# Side-chain changes in a minibinder for Ropporin-1-like protein

The target is Ropporin-1-like protein from Lophotrochozoa.

Target sequence: MPIPQDPYYCHEQIPIPPSLPDILKQFTKAAIRTQPKDILNWSHAYFKALANSEPPPVKERLEIPISTQKCDTGLTPGLLKVLNNQLAALKIMPLTVIEEKWKELSLPVERFQELCRIGNFVGSCEWKYFLALAASDLCANLPDTLKLICDLLTADPEGGAARISFEQWLEYYRYLGHMDEIPEQHINHVLAYLTFDIANQDGMIMPRNFMHPECPKLNPRD

Starting binder: GLEERREEEKQRLIDAAFEELKKYFREGELGDDYYSDLDDDDIRKLVESFGDPLFEFFEKHLR

In silico complex, binder last:
């Protein structure tokens, strides 16, 4: 049985698909949100996934634009460590408290407001969730974000193993994973891999464990 | 032939995508300037990188 061409698409020989602008808009939004380290390879993988009807490699929870050359907002891992040292003991606090410390570091209030919008923080928030979002803003992927969190929270010396408790690490992994829509089944798959190492490390985890080539990808779309 | 015509259609798609991405990346039409420093050569390289799978997507799903 012959299948006619889509009647909507009646151009005969050389048509540019009418959906091209919308597809490229979605691609551009995904690129801005994901901020891949290698945009050329990532872009190819993005459209290859679409061609194969697979989920593309996107990072849905990061909607904050990051200026590449014009306005580096000045947030750095070191400044985030300063904020953590000032605020972590409070655990839960009004957003105005975080904003005050943010402004004292001369960081732009627009970035603070955007993080609060992404996290849906209203009135107050748990510091760990604000920290997780701020760390993810500095990193291109989930493993690097969790590594930065280990570096920020560890009691180990600088340059050491960067160990933190597995319970603490898991809170961050689940929070960020939920924002990236990682299925709980996949999270449990990762945890099953990690269980042996954690037991042998007195309940501690380090980047070497979850960044190991044999570890299941923390985000299956990576 | 058919292969020559297919390659011409792919190139037209690549050229159209290049023009569209200039609006979205450089001109900030989407309200974001994260990639506003990419020049034409950068955007061209980007489109050349994904041109084949983009064309494949349209062949499979939008015949």
């Amino acid at each position: 049985m012959p299948i006619p061409q889509d009647p909507y698409y009646c151009h005969e020989q050389i048509p540019i698909p009418p959906s091209l602008p919308d597809i490229l808009k979605q691609f551009t939004k995904a690129a801005i949100r994901t901020q891949p380290k290698d945009i050329l390879n990532w872009s190819h993988a993005y459209f290859k996934a679409l061609a194969n009807s697979e989920p593309p490699p996107v990072k849905e929870r990061l909607e904050i634009p990051i200026s590449t050359q014009k306005c580096d907002t000045g947030l750095t891992p070191g400044l985030l460590k300063v904020l953590n040292n000032q605020l972590a003991a409070l655990k839960i606090m009004p957003l105005t408290v975080i904003e005050e410390k943010w402004k004292e570091l001369s960081l732009p209030v627009e970035r603070f407001q955007e993080l609060c919008r992404i996290g849906n923080f209203v009135g107050s928030c748990e510091w760990k969730y604000f920290l997780a979002l701020a760390a993810s803003d500095l990193c291109a992927n989930l493993p690097d974000t969790l590594k930065l969190i280990c570096d920020l929270l560890t009691a180990d010396p600088e340059g050491g193993a960067a160990r933190i408790s597995f319970e603490q690490w898991l809170e961050y992994y689940r929070y960020l994973g939920h924002m990236d829509e990682i299925p709980e089944q996949h999270i449990n798959h990762v945890l099953a891999y990690l269980t042996f190492d954690i037991a042998n490390q007195d309940g501690m985890i380090m980047p070497r464990n979850f960044m190991h080539p044999e570890c299941p990808k923390l985000n299956p779309r990576d | 032939g058919l292969e020559e015509r297919r390659e011409e259609e792919k190139q037209r798609l690549i050229d159209a995508a290049f023009e569209e991405l200039k609006k979205y990346f450089r001109e900030g039409e989407l309200g974001d300037d994260y990639y506003s420093d990419l020049d034409d050569d950068d955007i061209r390289k980007l489109v050349e990188s994904f041109g084949d799978p983009l064309f494949e997507f349209f062949e499979k799903h939008l015949r």

All structures and outcomes described here are model predictions rather than experimental results.

## R5→N, E56→Y, F57→W

Binder R5 hydrogen-bonds to target Q13. On the binder's second helix, E56 forms a salt bridge with target K48, and F57 rests against target I23, L50 and A51. The variant is predicted to impair binding, so the starting design remains the running best. W57 keeps the same partners, but N5 loses its hold and Y56 touches only target A51. The missing polar interactions are a plausible cause.

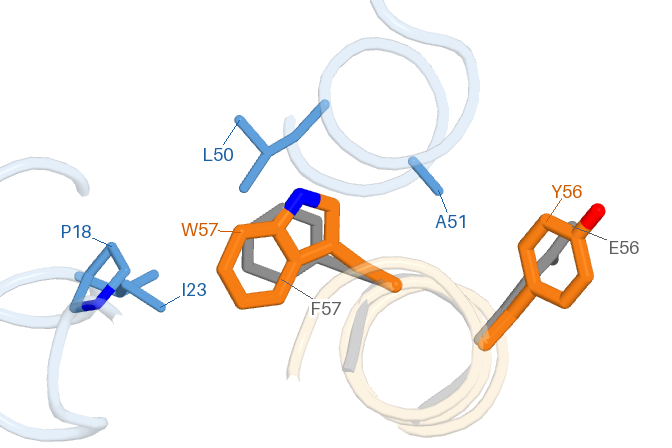
F57→W and E56→Y near target I23, L50 and A51, with old side chains gray, new ones orange and target residues blue. Dashes in these pictures mark polar contacts in a single prediction; only those that persist from model to model count as bonds in the text.

## L54→V, E56→F, K60→N

Along the second helix, binder L54 contacts target F47, E56 pairs with target K48, and K60 hydrogen-bonds to target N52. These changes are predicted to be strongly deleterious and are discarded. V54 still reaches target F47, but F56 and N60 find no steady partner, and the binder shifts. Losing neighboring polar anchors may loosen this end of the helix.

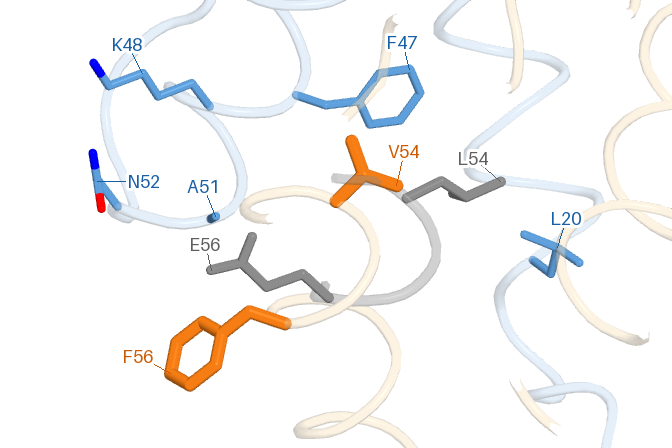
L54→V and E56→F near target F47, K48 and A51.

## L21→I, L46→S, F57→D

Binder L21, on the first helix, meets target L24 and F27. L46 lies against target I39 and L40, and F57 covers target I23, L50 and A51. By the score, the variant is far inferior and is dropped. The model cannot place it reliably. Serine and aspartate probably suit these hydrophobic surfaces poorly, though no single change can be blamed.

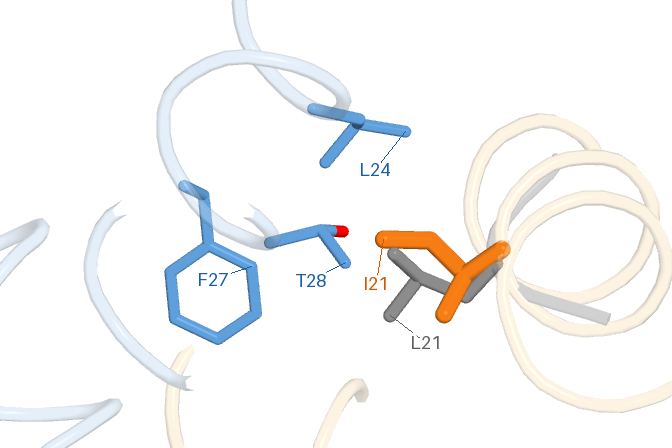
L21→I near target L24, F27 and T28.

## Y24→R, Y34→L, F58→V

Binder Y24 spans target L24, K25 and T28, loop residue Y34 touches target Q35, and F58 contacts target P17, L20 and I23. The combination is predicted to be neutral, leaving the running best unchanged. R24 retains only target K25, L34 grazes target Q35, and V58 retains only target P17. These aromatic rings appear dispensable despite their contacts.

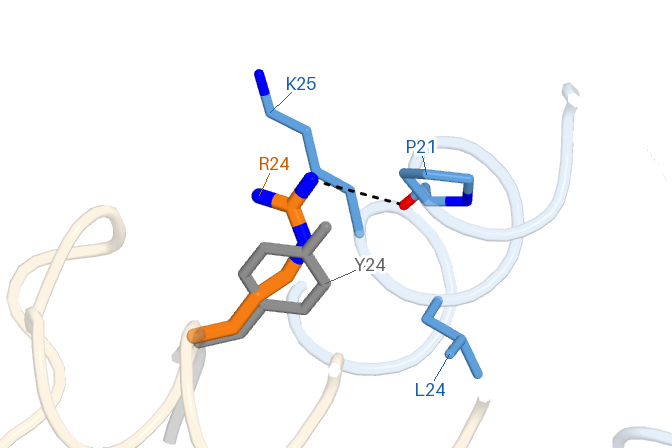
Y24→R near target P21, L24 and K25.

## D33→V, S49→Y, F50→L

Binder D33 has no steady partner, S49 hydrogen-bonds to the backbone of target L40, and F50 sits among target L24, F27, S43 and F47. The variant is predicted to impair binding severely and is set aside. No dependable pose emerges. Tyrosine may crowd the close approach at 49, while leucine may fill the space at 50 less well.

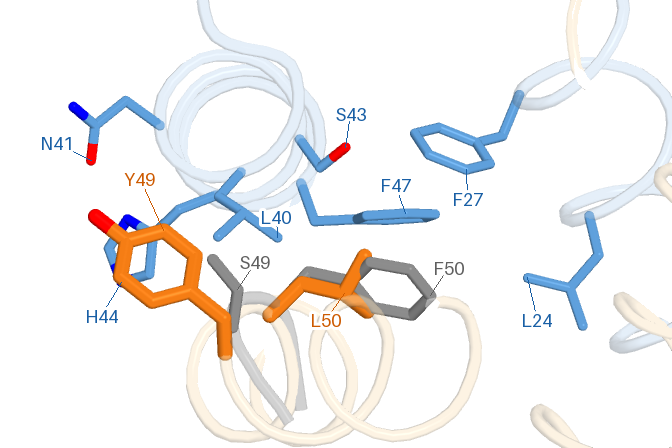
F50→L and S49→Y near target F27, L40, S43 and F47.

## L21→M, F50→V, R63→Y

Binder L21 and F50 share target L24 and F27, while terminal R63 only brushes target Q5. This variant is inferior by the score and is not kept. M21 preserves its contacts and Y63 gains target I14 and P17, but V50 no longer reaches target L24 or F27. Binder S49 also loses its hydrogen bond. An underfilled hydrophobic center is the likely cost.

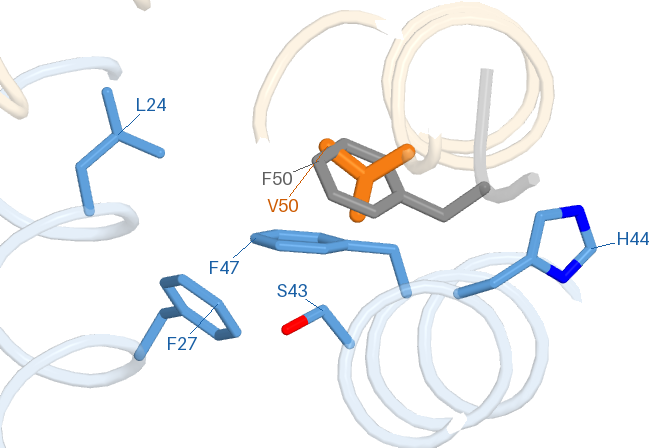
F50→V near target L24, F27, S43 and F47.

## D33→Q, F57→Y, R63→K

Binder D33 and R63 contribute little contact, whereas F57 lies on target I23, L50 and A51. The predicted effect is neutral, and the starting design stays. Y57 keeps those partners, suggesting room for a hydroxyl on the ring. Neither Q33 nor K63 engages the target steadily.

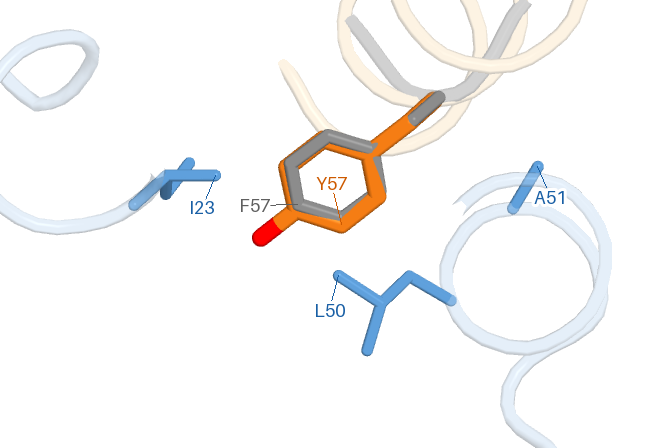
F57→Y near target I23, L50 and A51.

## A17→L, F25→M, L46→R

Binder A17 lightly touches target L20 and L24, F25 contacts target T28, and L46 meets target I39 and L40. Together the changes are predicted to be highly deleterious and are rejected. The binder's placement becomes uncertain. Arginine brings charge to a hydrophobic patch, so both polar replacements at 46 may share a problem, although extra bulk at 17 could also matter.

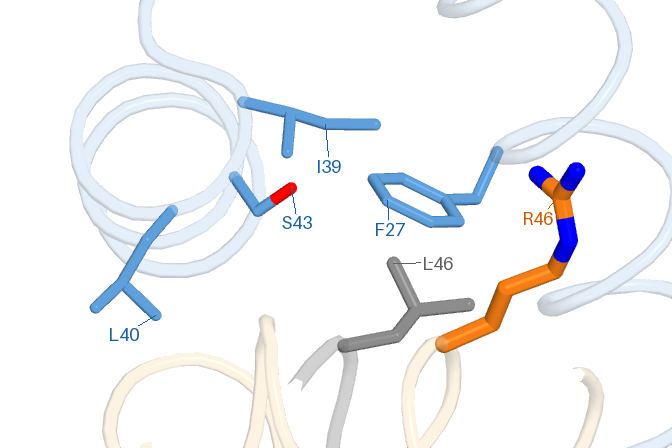
L46→R near target F27, I39 and L40.

## L30→D, D33→T, R63→Q

In the binder's loop, L30 leans on target K25, T28 and K29. D33 has no lasting contact, and R63 skims target Q5. The variant is level with the running best by the score and is not adopted. D30 and T33 have no steady partners, and Q63 grazes target P17. The leucine's packing therefore seems to add little.

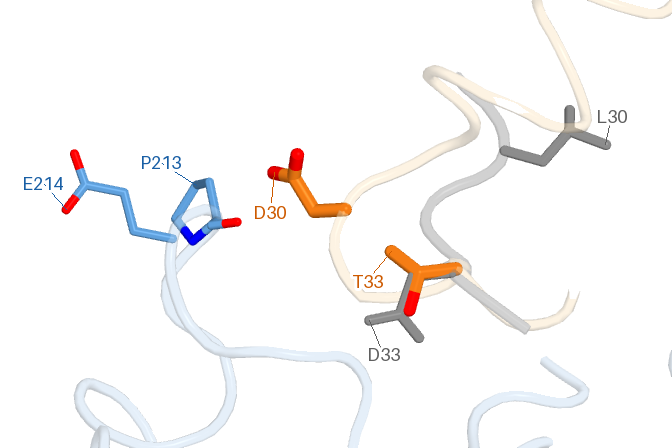
L30→D and D33→T, shown with target P213 and E214.

## A16→V, Y24→W, F25→Q

On the first helix, binder A16 touches target I16, Y24 meets target L24, K25 and T28, and F25 also meets target T28. These changes are predicted to be neutral and are not retained. V16 adds target L20, W24 gives up target L24, and Q25 disengages. Gains may offset losses, or these positions may simply be tolerant.

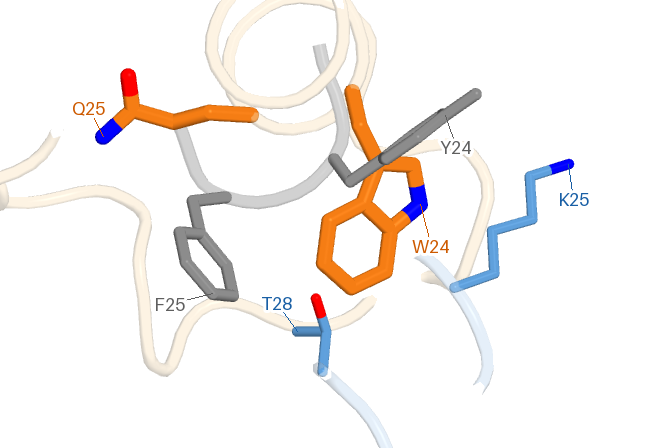
Y24→W and F25→Q near target K25 and T28.

## F25→L, L54→Q, E56→D

Binder F25 contacts target T28, L54 contacts target F47, and E56 bridges to target K48. A large impairment of binding is predicted, so the running best stands. L25 keeps its contact, but Q54 leaves target F47, D56 makes no salt bridge, and the binder moves. Aspartate preserves the charge but may lack the reach, while glutamine is a poor substitute for hydrophobic packing.

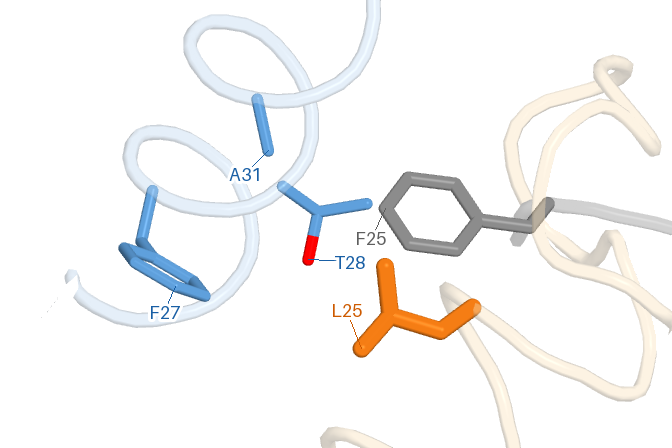
F25→L near target F27, T28 and A31.

## R12→K, S49→D, F57→Y

Binder R12 grazes target I14 and I16, S49 hydrogen-bonds to the backbone of target L40, and F57 contacts target I23, L50 and A51. The score is essentially unchanged, and the variant is not taken forward. K12 remains marginal and Y57 again preserves its contacts. D49 touches target L40 without the hydrogen bond, suggesting that this bond is not essential.

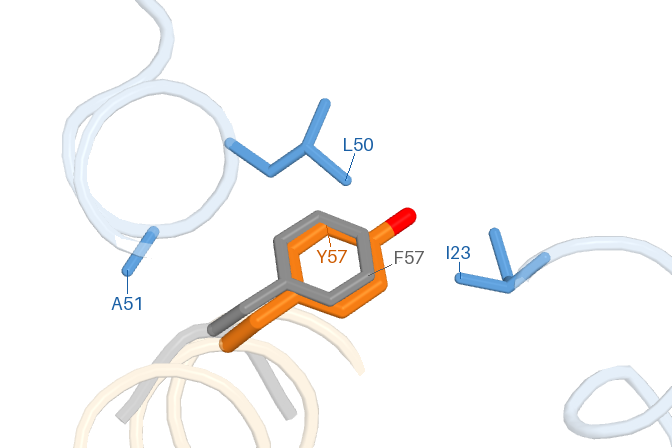
F57→Y beside target I23, L50 and A51.

## R12→F, Y34→I, R63→N

Binder Y34 rests on target Q35. R12 only skims target I14 and I16, as R63 does target Q5. The set is predicted to be neutral, and the starting design remains in place. F12 picks up target P15, I34 keeps target Q35, and N63 has no steady contact. These positions appear to accept varied chemistry.

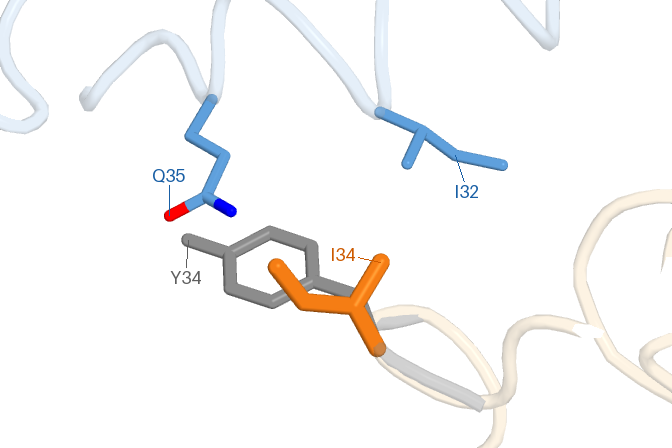
Y34→I near target I32 and Q35.

## A17→S, Y24→F, K60→R

Binder A17 sits just within reach of target L20 and L24, Y24 covers target L24, K25 and T28, and K60 hydrogen-bonds to target N52. The variant is predicted to improve binding and becomes the running best, carrying all three changes forward.

S17 and F24 keep the previous contacts. R60 retains the bond to target N52 and adds one to the backbone of target A51, although it approaches the like charge of target K48. Binder H61 also settles against target A51. Arginine's branched hydrogen-bonding group may secure the helix end, but its contribution is not isolated.

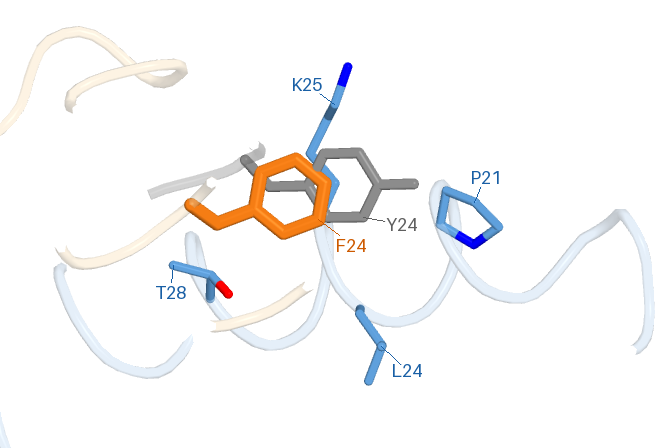
Y24→F near target P21, L24, K25 and T28.

## E8→L, D33→E, E56→N

In the new running best, binder E8 hydrogen-bonds to target H11, D33 lacks a steady partner, and E56 pairs with target K48. The changes are predicted to be deleterious and are dropped. L8 only brushes target Q13, E33 stays unengaged, and N56 grazes target A51. The lost salt bridge is again a suspect, alongside the lost hydrogen bond at 8.

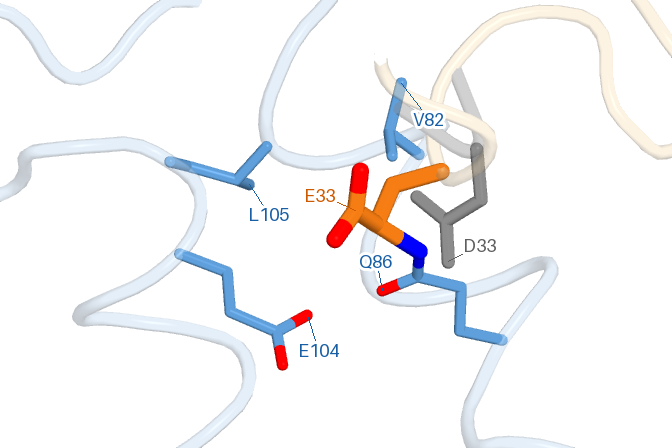
D33→E, shown with target V82, Q86, E104 and L105.

## L2→M, F25→A, D32→S

Binder L2 touches target Y9, F25 meets target F27 and T28, and D32 lies against target I32. A neutral effect is predicted, so the running best holds. M2 and A25 disengage, and S32 keeps only a light contact with target I32. The binder shifts, and its Y35 gains a hydrogen bond to target T28, which may compensate.

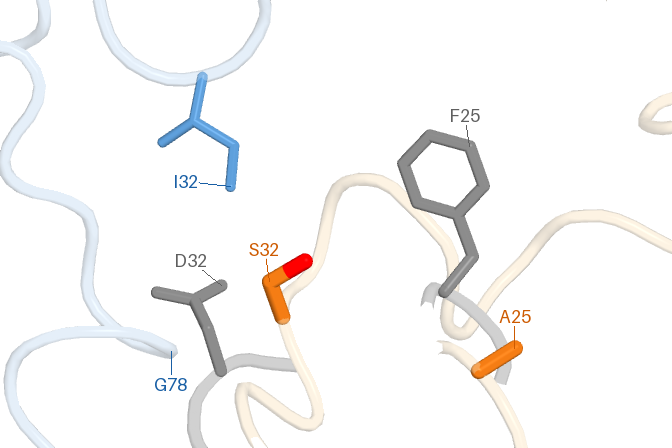
D32→S and F25→A, shown with target I32 and G78.

## A16→F, L30→Y, H61→T

Binder A16 contacts target I16, L30 spans target K25, T28 and K29, and H61 hydrogen-bonds to the backbone of target A51. The score ranks this variant inferior, and it is discarded. F16 adds target L20 and P21, and Y30 keeps its partners. However, T61 loses contact and binder R60 loses its bond to target N52. A weakened helix end may outweigh the added packing.

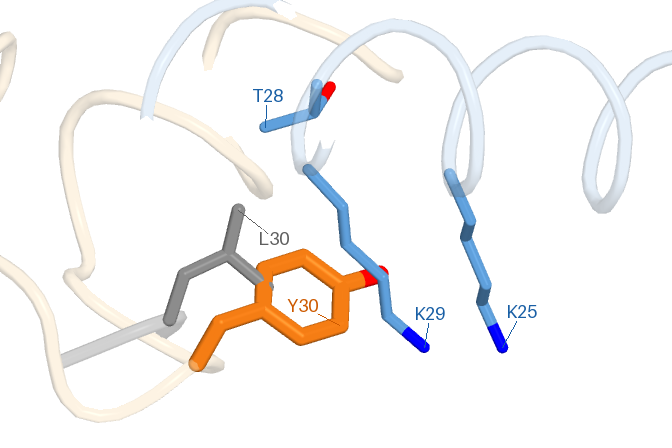
L30→Y near target K25, T28 and K29.

## E9→S, D32→P, F58→V

Binder E9 touches target I14, D32 touches target I32, and F58 contacts target P17, L20 and I23. These changes are predicted to be beneficial, and the variant becomes the running best.

S9 keeps target I14, while P32 keeps target I32 and adds target H178. V58 retains only target P17, which binder L62 now also contacts. Binder R5 gains a hydrogen bond to the backbone of target Y8. Proline may stiffen the loop in a useful shape. F58→V appeared earlier in a neutral variant, so it seems tolerated, but none of these changes can be credited alone.

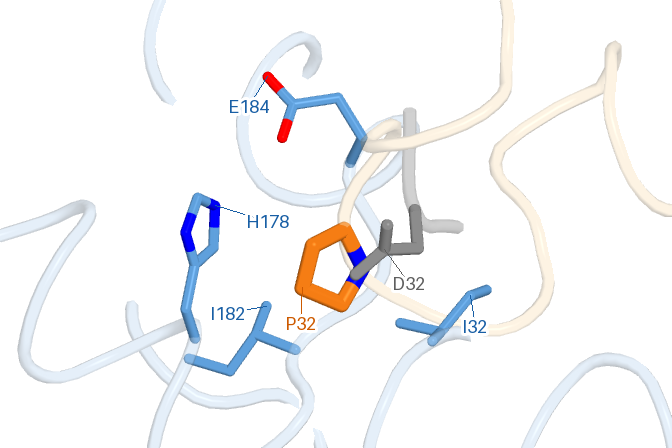
D32→P near target I32, H178, I182 and E184.

## The resulting design

The overall best carries E9→S, A17→S, Y24→F, D32→P, F58→V and K60→R. It is superior to the start by the score, and its interface is predicted with confidence.

Final binder: GLEERREESKQRLIDASFEELKKFFREGELGPDYYSDLDDDDIRKLVESFGDPLFEFVERHLR

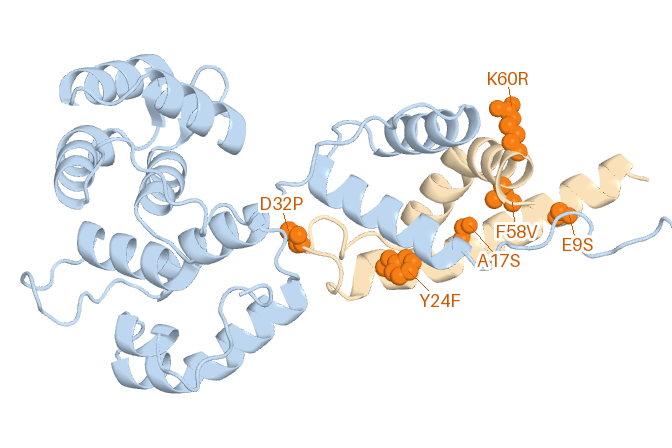
The final complex, with the target pale blue, the binder pale orange and side chains that differ from the start as orange spheres.

## What this target wants from a binder

The predictions favor a hydrophobic center: binder F50 and L21 against target L24 and F27, L46 against target I39 and L40, and L54 against target F47. Position 57 suits phenylalanine or tyrosine over target I23, L50 and A51.

Beside that center, they favor glutamate at binder 56 to reach target K48, since every variant replacing it is predicted to bind less well. Arginine at 60 and histidine at 61 supply hydrogen bonds around target A51 and N52. Proline at 32 accompanies a loop that meets target I32 and H178, while binder positions 12, 24, 25, 30, 33, 34, 58 and 63 appear more permissive.

The predictions argue against smaller side chains at binder 50 or 54, polar ones at 46 or 54, aspartate at 57, and perhaps bulk at 17 or 49. Because every variant combines several changes, these preferences remain inferences from the overall pattern.